The target was epidermin decarboxylase from Bacillota.

Target sequence: MYGKLLICATASINVININHYIVELKQHFDEVNILFSPSSKNFINTDVLKLFCDNLYDEIKDPLLNHINIVENHEYILVLPASANTINKIANGICDNLLTTVCLTGYQKLFIFPNMNIRMWGNPFLQKNIDLLKNNDVKVYSPDMNKSFEISSGRYKNNITMPNIENVLNFVLNNEKRPLD

Starting minibinder sequence: SKERAQMAIEILKDMTNPAEIVNVLQALFLAQKHNGPDQDIIDQIIELIEMHHRKGILSQADVDAIEAERN

Backbone model:
């Protein structure tokens, strides 16, 4: 079993699928905890979520939550799904809520999984921010959309999809500290 | 754990959003696969699927998506 993993879930309609990721990740990590952005709460039933994850961080219900303790308590911090807004905030050092503050503090432990509309993905300011993150050793997953985009027509057909669970695991484990034996 | 699965089943009885119901049921089947299937839990999940389908909350496509995860 690997150490403790934190999921930072940001606003995307695809956050509704997060329970599948929690169930799968718990097969490999000692704890799977979740922190979600204020706007992502509108897409998920937190009473059910608490039954799948080990701990749920809610800064409204627990105002004593401390970003340093959260970062120190986890070996892996996944931004899954990572909205364009959150990626841009992280790249520019903005920490306007607990989630972005944890990402600022724990940037060396970050694994970012972008999820957004394909037109947003093509935005040059977003891509500059992603390059900046990568150039500072922040791990940013390359979205799976490349296989379904129709380059010959110049048309964008689909949004960036959530990465499959196996690709999430492989990305985290191939870019992490050595596993405990 | 069986206790957590049972609590999720109780919450599911009162849920009305089809997309949430499908995702929770799929996650429960996945957890059963990983932890060893419990037939009592599986039977209750099947009854929930049928109940929500009878109520018109789940479409046949929703039922098919959940059953695909079971296998």
């Amino acid at each position: 079993m690997y150490g403790k993993l934190l999921i930072c879930a940001t606003a995307s309609i695809n956050v509704i699928n997060i329970n599948h990721y929690i169930v799968e990740l718990k097969q490999h990590f000692d704890e799977v905890n979740i922190l979600f952005s204020p706007s992502s709460k509108n897409f998920i039933n937190t009473d059910v979520l608490k039954l799948f994850c080990d701990n749920l961080y809610d800064e409204i219900k627990d105002p004593l939550l401390n970003h340093i303790n959260i970062v120190e308590n986890h070996e892996y911090i996944l931004v899954l799904p990572a909205s364009a807004n959150t990626i841009n905030k992280i790249a520019n050092g903005i920490c306007d809520n607990l989630l972005t503050t944890v990402c600022l503090t724990g940037y060396q432990k970050l694994f970012i999984f972008p999820n957004m509309n394909i037109r947003m993905w093509g935005n040059p300011f977003l891509q500059k921010n992603i390059d900046l993150l990568k150039n500072n050793d922040v791990k940013v997953y390359s979205p799976d959309m490349n296989k379904s985009f129709e380059i010959s027509s110049g048309r964008y057909k689909n949004n960036i999809t959530m990465p499959n669970i196996e690709n999430v695991l492989n990305f985290v484990l191939n870019n992490e500290k050595r596993p405990l034996d | 754990s069986k206790e957590r699965a049972q609590m999720a089943i109780e919450i599911l009885k009162d849920m009305t959003n089809p997309a949430e119901i499908v995702n929770v049921l799929q996650a429960l089947f996945l957890a059963q696969k990983h932890n060893g299937p419990d037939q009592d839990i599986i039977d209750q999940i099947i009854e929930l699927i049928e109940m929500h389908h009878r109520k018109g909350i789940l479409s046949q496509a929703d039922v098919d998506a959940i059953e695909a995860e079971r296998n």

Every structure and outcome below reflects how a computer model saw the interface, and none was measured in the laboratory.

The first mutant, A19L/E20K/L30V, had lower predicted affinity than the starting design and was set aside. In the binder's second helix, Glu20 had rested on target Ile16, Ala19 had grazed the same residue, and Leu30 had lain against target Val23. The mutant could not be placed reliably, so the added bulk, reversed charge and shortened side chain could not be judged separately.

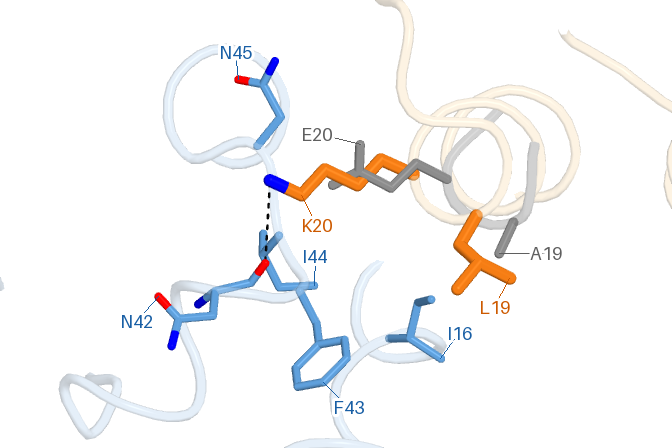
E20K and A19L near target Ile16 and Asn42 to Asn45, with old side chains in gray, new ones in orange and target residues in blue. Each close-up shows one of several predicted models, with close polar atoms joined by dashes; some don't hold up in repeat predictions, and the text doesn't count them.

E20M/V24M also lowered predicted affinity relative to the start. Binder Val24 had sat against target Val48 and Phe52, a hydrophobic patch that might seem to suit methionine, yet no dependable binding mode emerged. The longer chain may have fitted poorly, or the loss of a polar group at position 20 may have mattered.

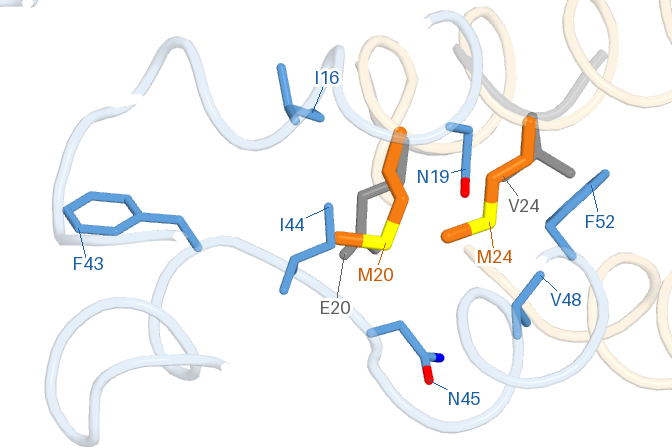
E20M and V24M beside target Ile16, Val48 and Phe52.

N23S/V24A/A31E was predicted to be advantageous and became the best design so far. Binder Ser23 kept asparagine's hydrogen bond to the backbone of target Ile16, although a backbone bond to target His20 disappeared. Ala24 and Glu31 touched the target only lightly. Elsewhere, binder Met15 settled against target Asn45 and Val48, and binder Arg4 gained a hydrogen bond to the backbone of target Lys50. Smaller side chains at 23 and 24 may have let the binder seat differently.

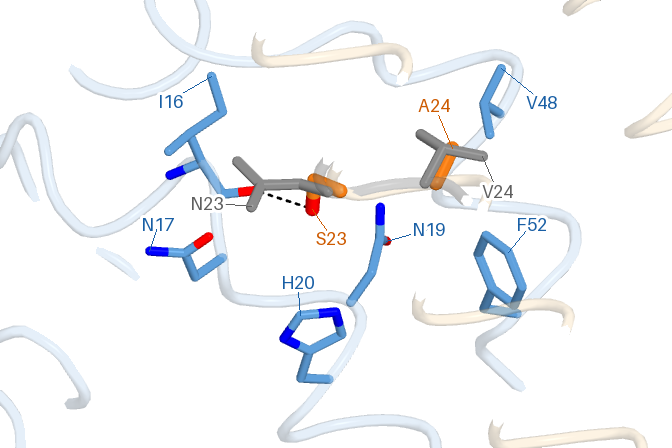
N23S and V24A facing target Ile16, Asn19, His20, Val48 and Phe52.

L30Y/N35H, made on this new background, was predicted to be severely damaging and was discarded. Binder Leu30 had covered target Val23 and Glu24, whereas Asn35 had only brushed target Gln27. The mutant had no reliable placement. Having now accompanied a setback with both a smaller and a larger replacement, position 30 seemed the likelier cause.

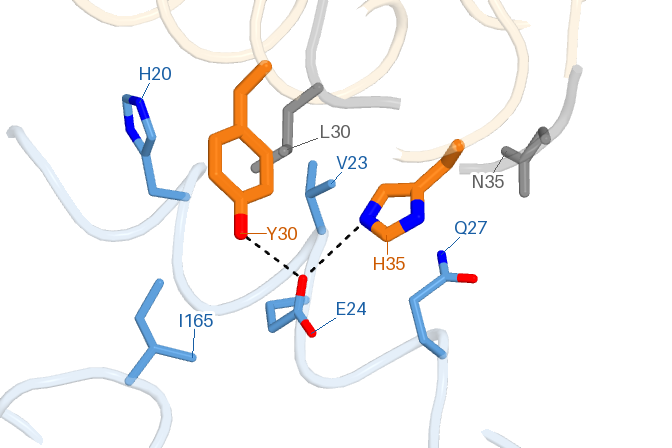
L30Y and N35H near target His20, Val23, Glu24 and Gln27.

With A8I/E20Q/E31A, predicted affinity rose, and all three mutations were carried forward. In the first helix, Ala8 had hardly reached target Leu51, but isoleucine lay against both Leu51 and Phe52, plausibly burying more hydrophobic surface. Binder Gln20 kept the contact with target Ile16, added Ile44, and hydrogen-bonded to the backbone of Phe43 instead of Asn45. Unlike glutamate, its amide can donate a hydrogen bond to a backbone carbonyl. Binder Ala31 rested on target Val23, while Arg4 and Met15 each lost some packing.

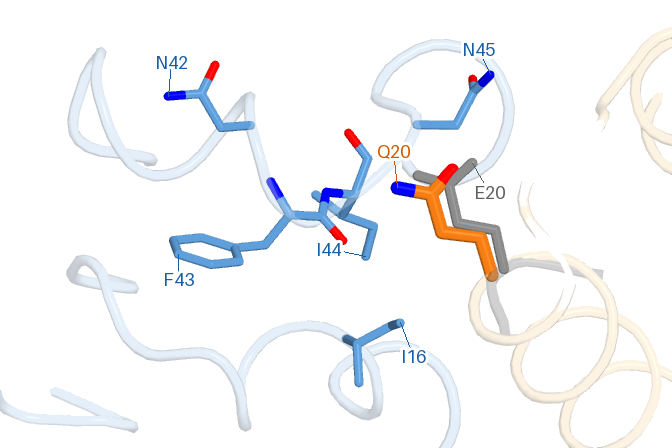
E20Q beside target Ile16, Phe43, Ile44 and Asn45.

M15L/Q20M/L30G sharply reduced predicted affinity and was not kept. It altered binder Met15, in the loop over target Asn45, and stripped away the Leu30 side chain. Methionine at 20 also could not reproduce glutamine's hydrogen bond to target Phe43. Any of these could have explained why the model found no convincing complex.

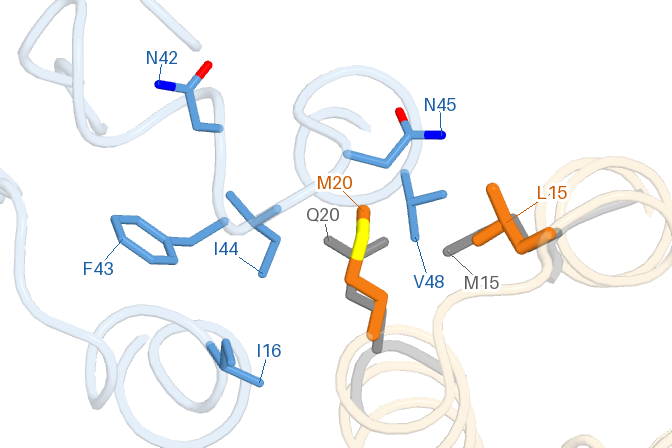
Q20M and M15L near target Ile16, Phe43, Asn45 and Val48.

M7G/L12M/Q26N was predicted to be tolerated, leaving the best design so far unchanged. Glycine gave up most of binder Met7's contact with target Leu51, which suggested that this contact was dispensable. Binder residue 12 still just skimmed target Val48, and residue 26 had no persistent partner before or after.

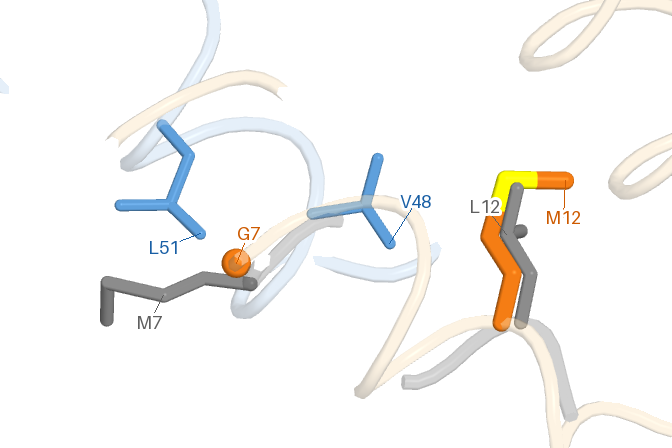
M7G and L12M beside target Val48 and Leu51.

For I8S/L12M/L28M, predicted affinity was far lower, and the mutant was dropped. Binder Ser8 scarcely reached target Leu51 and no longer covered Phe52, and binder Met15 left target Asn45. Met28 retained leucine's contact with target Phe52, while Met12, tolerated in the preceding mutant, made no lasting contact. The loss of hydrophobic bulk at position 8 was thus the most plausible explanation.

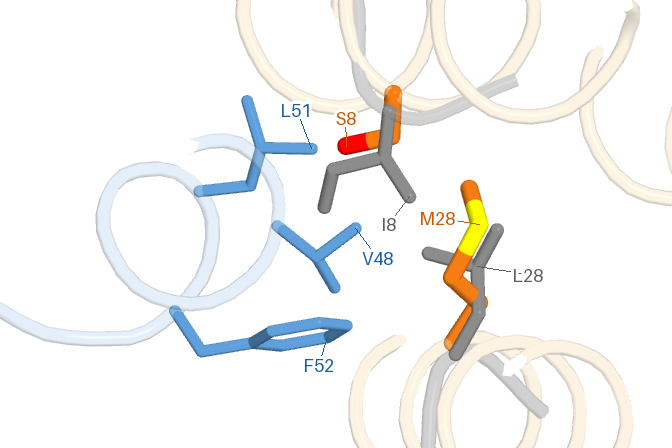
I8S and L28M against target Val48, Leu51 and Phe52.

I11N/A27Y/L28F was likewise predicted to be highly damaging and was rejected. Binder Ile11 had lain on target Asp47 and Val48, Ala27 on target Asn19 and Phe52, and Leu28 on target Phe52. No trustworthy complex was obtained. A polar residue over Val48 may have been unfavorable, or tyrosine may have overfilled the space occupied by alanine.

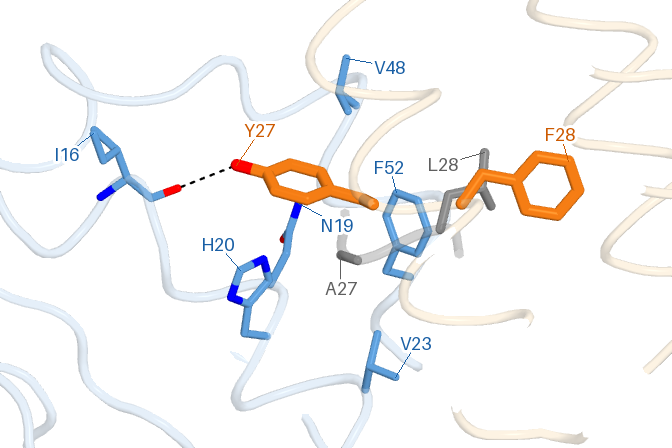
A27Y and L28F near target Asn19, Val23 and Phe52.

E3A/I9G/I11V gave higher predicted affinity and became the best design so far. Binder positions 3 and 9 had no stable target contacts in either form. Val11, although smaller than isoleucine, kept target Asp47 and Val48 and added Leu51, and binder Met15 regained target Val48. Meanwhile, binder Ile8 lost target Phe52, and Arg4 lost its bond to the backbone of target Cys53. The first helix may have shifted slightly, but no single mutation could be credited.

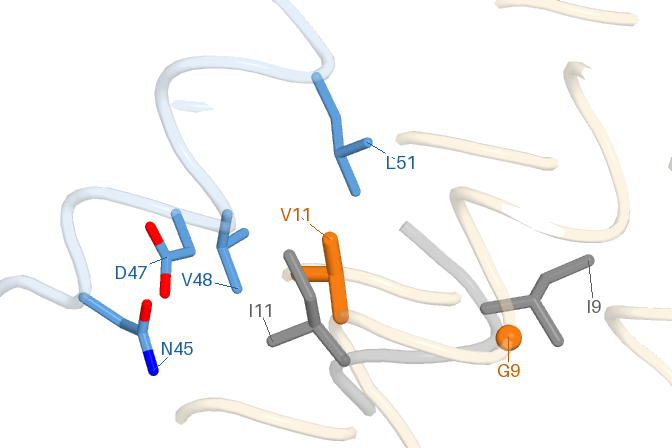
I11V and I9G with target Asp47, Val48 and Leu51.

Predicted affinity fell steeply with I8E/Q20Y/A27S, which was not retained. It put a charge where binder Ile8 had met target Leu51, replaced the amide bonded to target Phe43 with a bulky ring, and added a hydroxyl beside target Phe52. Each was a plausible mismatch, and the binder's position could no longer be established.

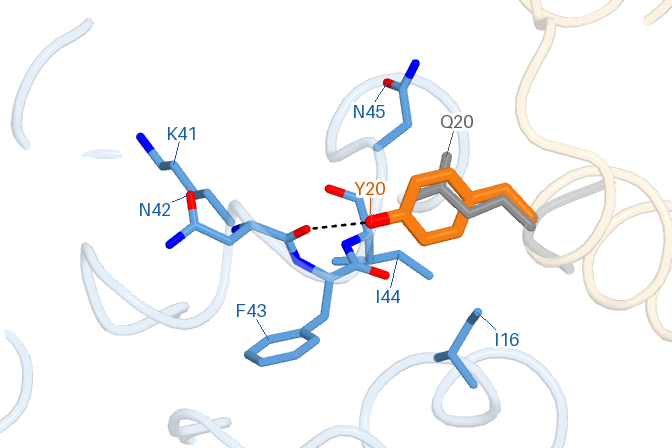
Q20Y near target Ile16 and Lys41 to Asn45.

A31E/H34K left predicted affinity essentially unchanged and was not adopted. Binder Lys34 formed a salt bridge with target Glu24 in place of histidine's hydrogen bond, and residue 31 stayed on target Val23. Binder Leu30 gained target His20, and Asn35 hydrogen-bonded to target Gln27. These additions brought no net benefit, perhaps because exposed polar interactions compete with water.

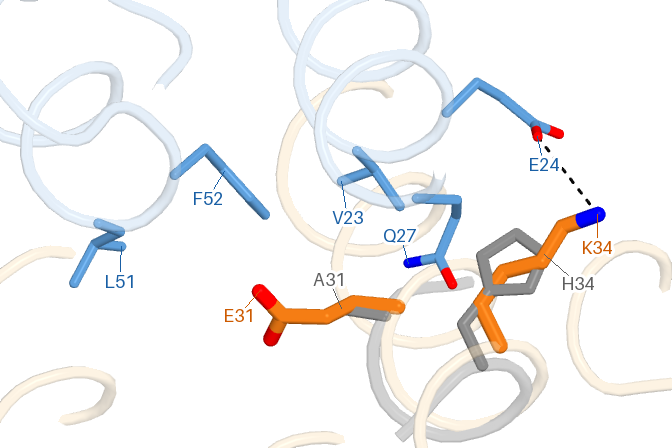
H34K and A31E beside target Val23, Glu24 and Gln27.

R4E/I8K/L12Q was predicted to be very damaging and was abandoned. All three binder positions had bordered target Leu51, and the mutant yielded no credible complex. Glutamate could not donate Arg4's hydrogen bond to the Leu51 backbone, and lysine placed a charge where isoleucine had offered a hydrophobic surface.

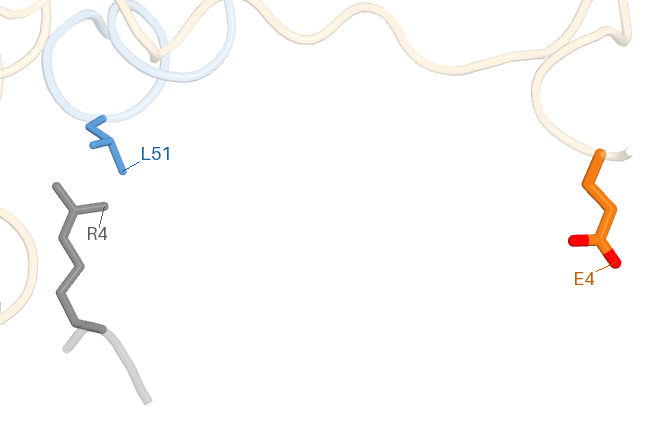
R4E beside target Leu51, with the mutant superimposed on the earlier design's pose.

M7E/A31E raised predicted affinity, and both mutations were kept. Binder Glu7 still lay on target Leu51 and Glu31 on target Val23, presumably through their aliphatic portions. Binder Ser23 gained a hydrogen bond to target Asn19, and Leu30 reached target His20. Since A31E had brought no gain alongside H34K, and the mutated residues kept their partners, the contacts did not clearly explain the improvement.

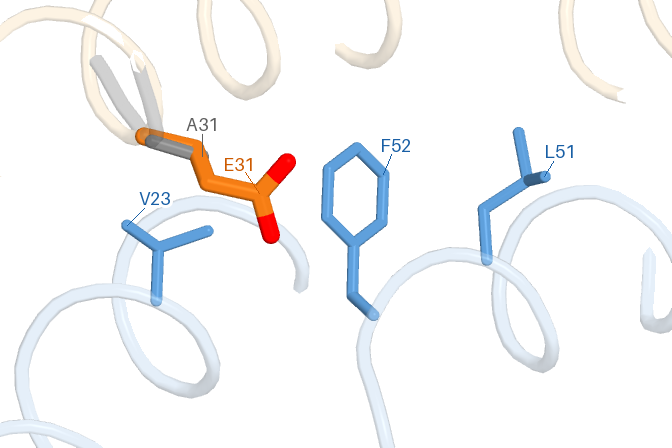
A31E near target Val23, Leu51 and Phe52.

L28F/E69Q was predicted to be tolerated, and the best design so far stood. Binder Phe28 spanned target Leu51 as well as Phe52, while residue 69, in the fourth helix, remained out of contact. Binder Ser23 exchanged its bond to target Asn19 for bonds to Asn17 and His20. The room for phenylalanine here suggested that I11N or A27Y had caused the earlier setback.

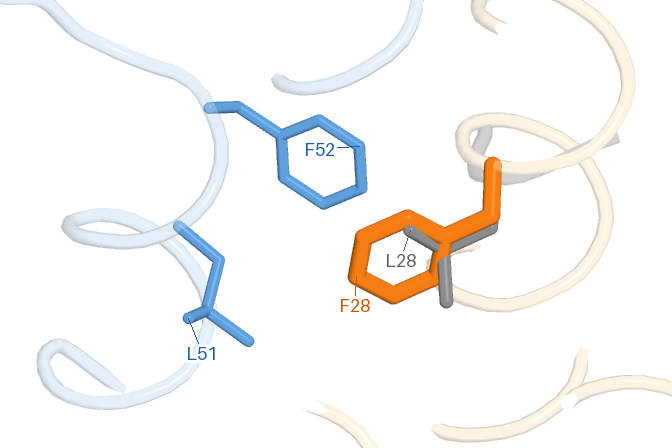
L28F against target Leu51 and Phe52.

I8M/M15Y had much lower predicted affinity and was discarded. Binder Tyr15 preserved the packing on target Asn45 and Val48 and even added a hydrogen bond to Asn45, but Met8 made only glancing contact with target Leu51. Hydrophobicity alone was perhaps insufficient at position 8, although a cost from tyrosine could not be excluded.

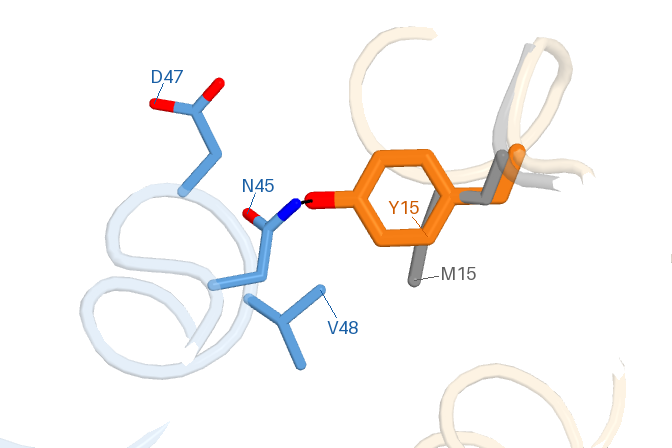
M15Y beside target Asn45, Asp47 and Val48.

A24W/E31A lowered predicted affinity and was not kept. Binder Trp24 extended from target Val48 to Asn45, while binder Met15 lost both residues, as though displaced by the ring. Binder Ser23 switched from target Asn19 to Asn17, and Ala31 stayed on target Val23. New packing by binder Arg4 and Leu12 apparently did not compensate.

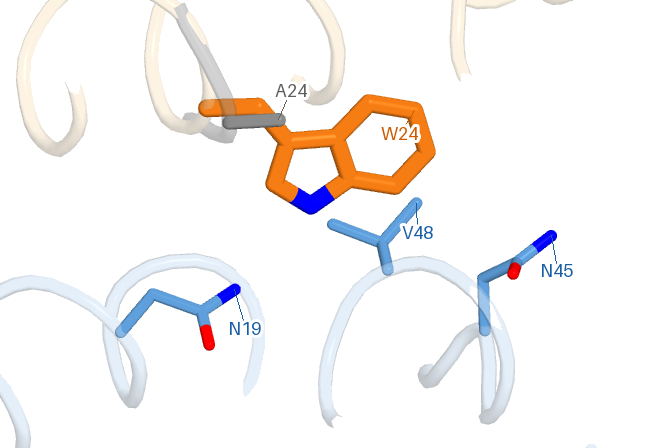
A24W near target Asn19, Asn45 and Val48.

The best design overall was therefore the one obtained with M7E/A31E. It carried E3A/M7E/A8I/I9G/I11V/E20Q/N23S/V24A/A31E relative to the start, and had a confidently modelled interface and far higher predicted affinity.

Final sequence: SKARAQEIGEVLKDMTNPAQIVSALQALFLEQKHNGPDQDIIDQIIELIEMHHRKGILSQADVDAIEAERN

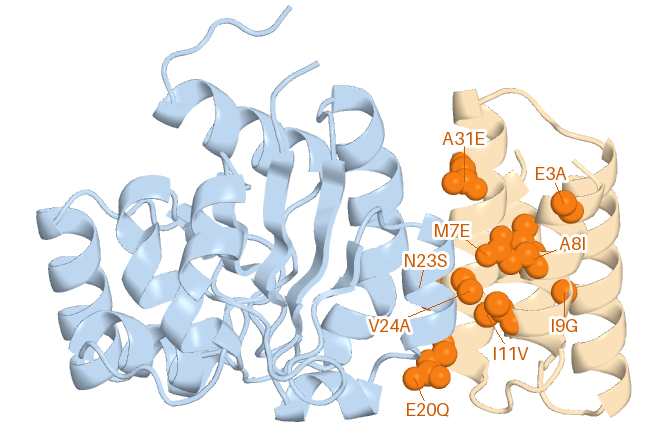
The final complex, with the target in pale blue, the binder in pale orange and side chains that differ from the start as orange spheres.

Taken together, the predictions favored covering target Val48, Leu51 and Phe52 with well-fitted hydrophobic side chains: isoleucine at binder position 8, valine at 11, methionine at 15, and leucine or phenylalanine at 28. They favored small residues at binder positions 23, 24 and 27, and leucine at 30 over target His20, Val23 and Glu24. Around these, binder Arg4, Gln20 and Ser23 hydrogen-bonded to the target backbone at Leu51, Phe43 and Ile16, respectively, and histidine or lysine at 34 paired with target Glu24. Binder positions 7 and 31 were more permissive.

The predictions disfavored mutants with serine, methionine or a charge at binder position 8, bulky residues at 24 or 27, lysine, methionine or tyrosine at 20, or any tested replacement of Met15 or Leu30. Because mutations were always made in combination, these preferences remained inferences about the individual positions.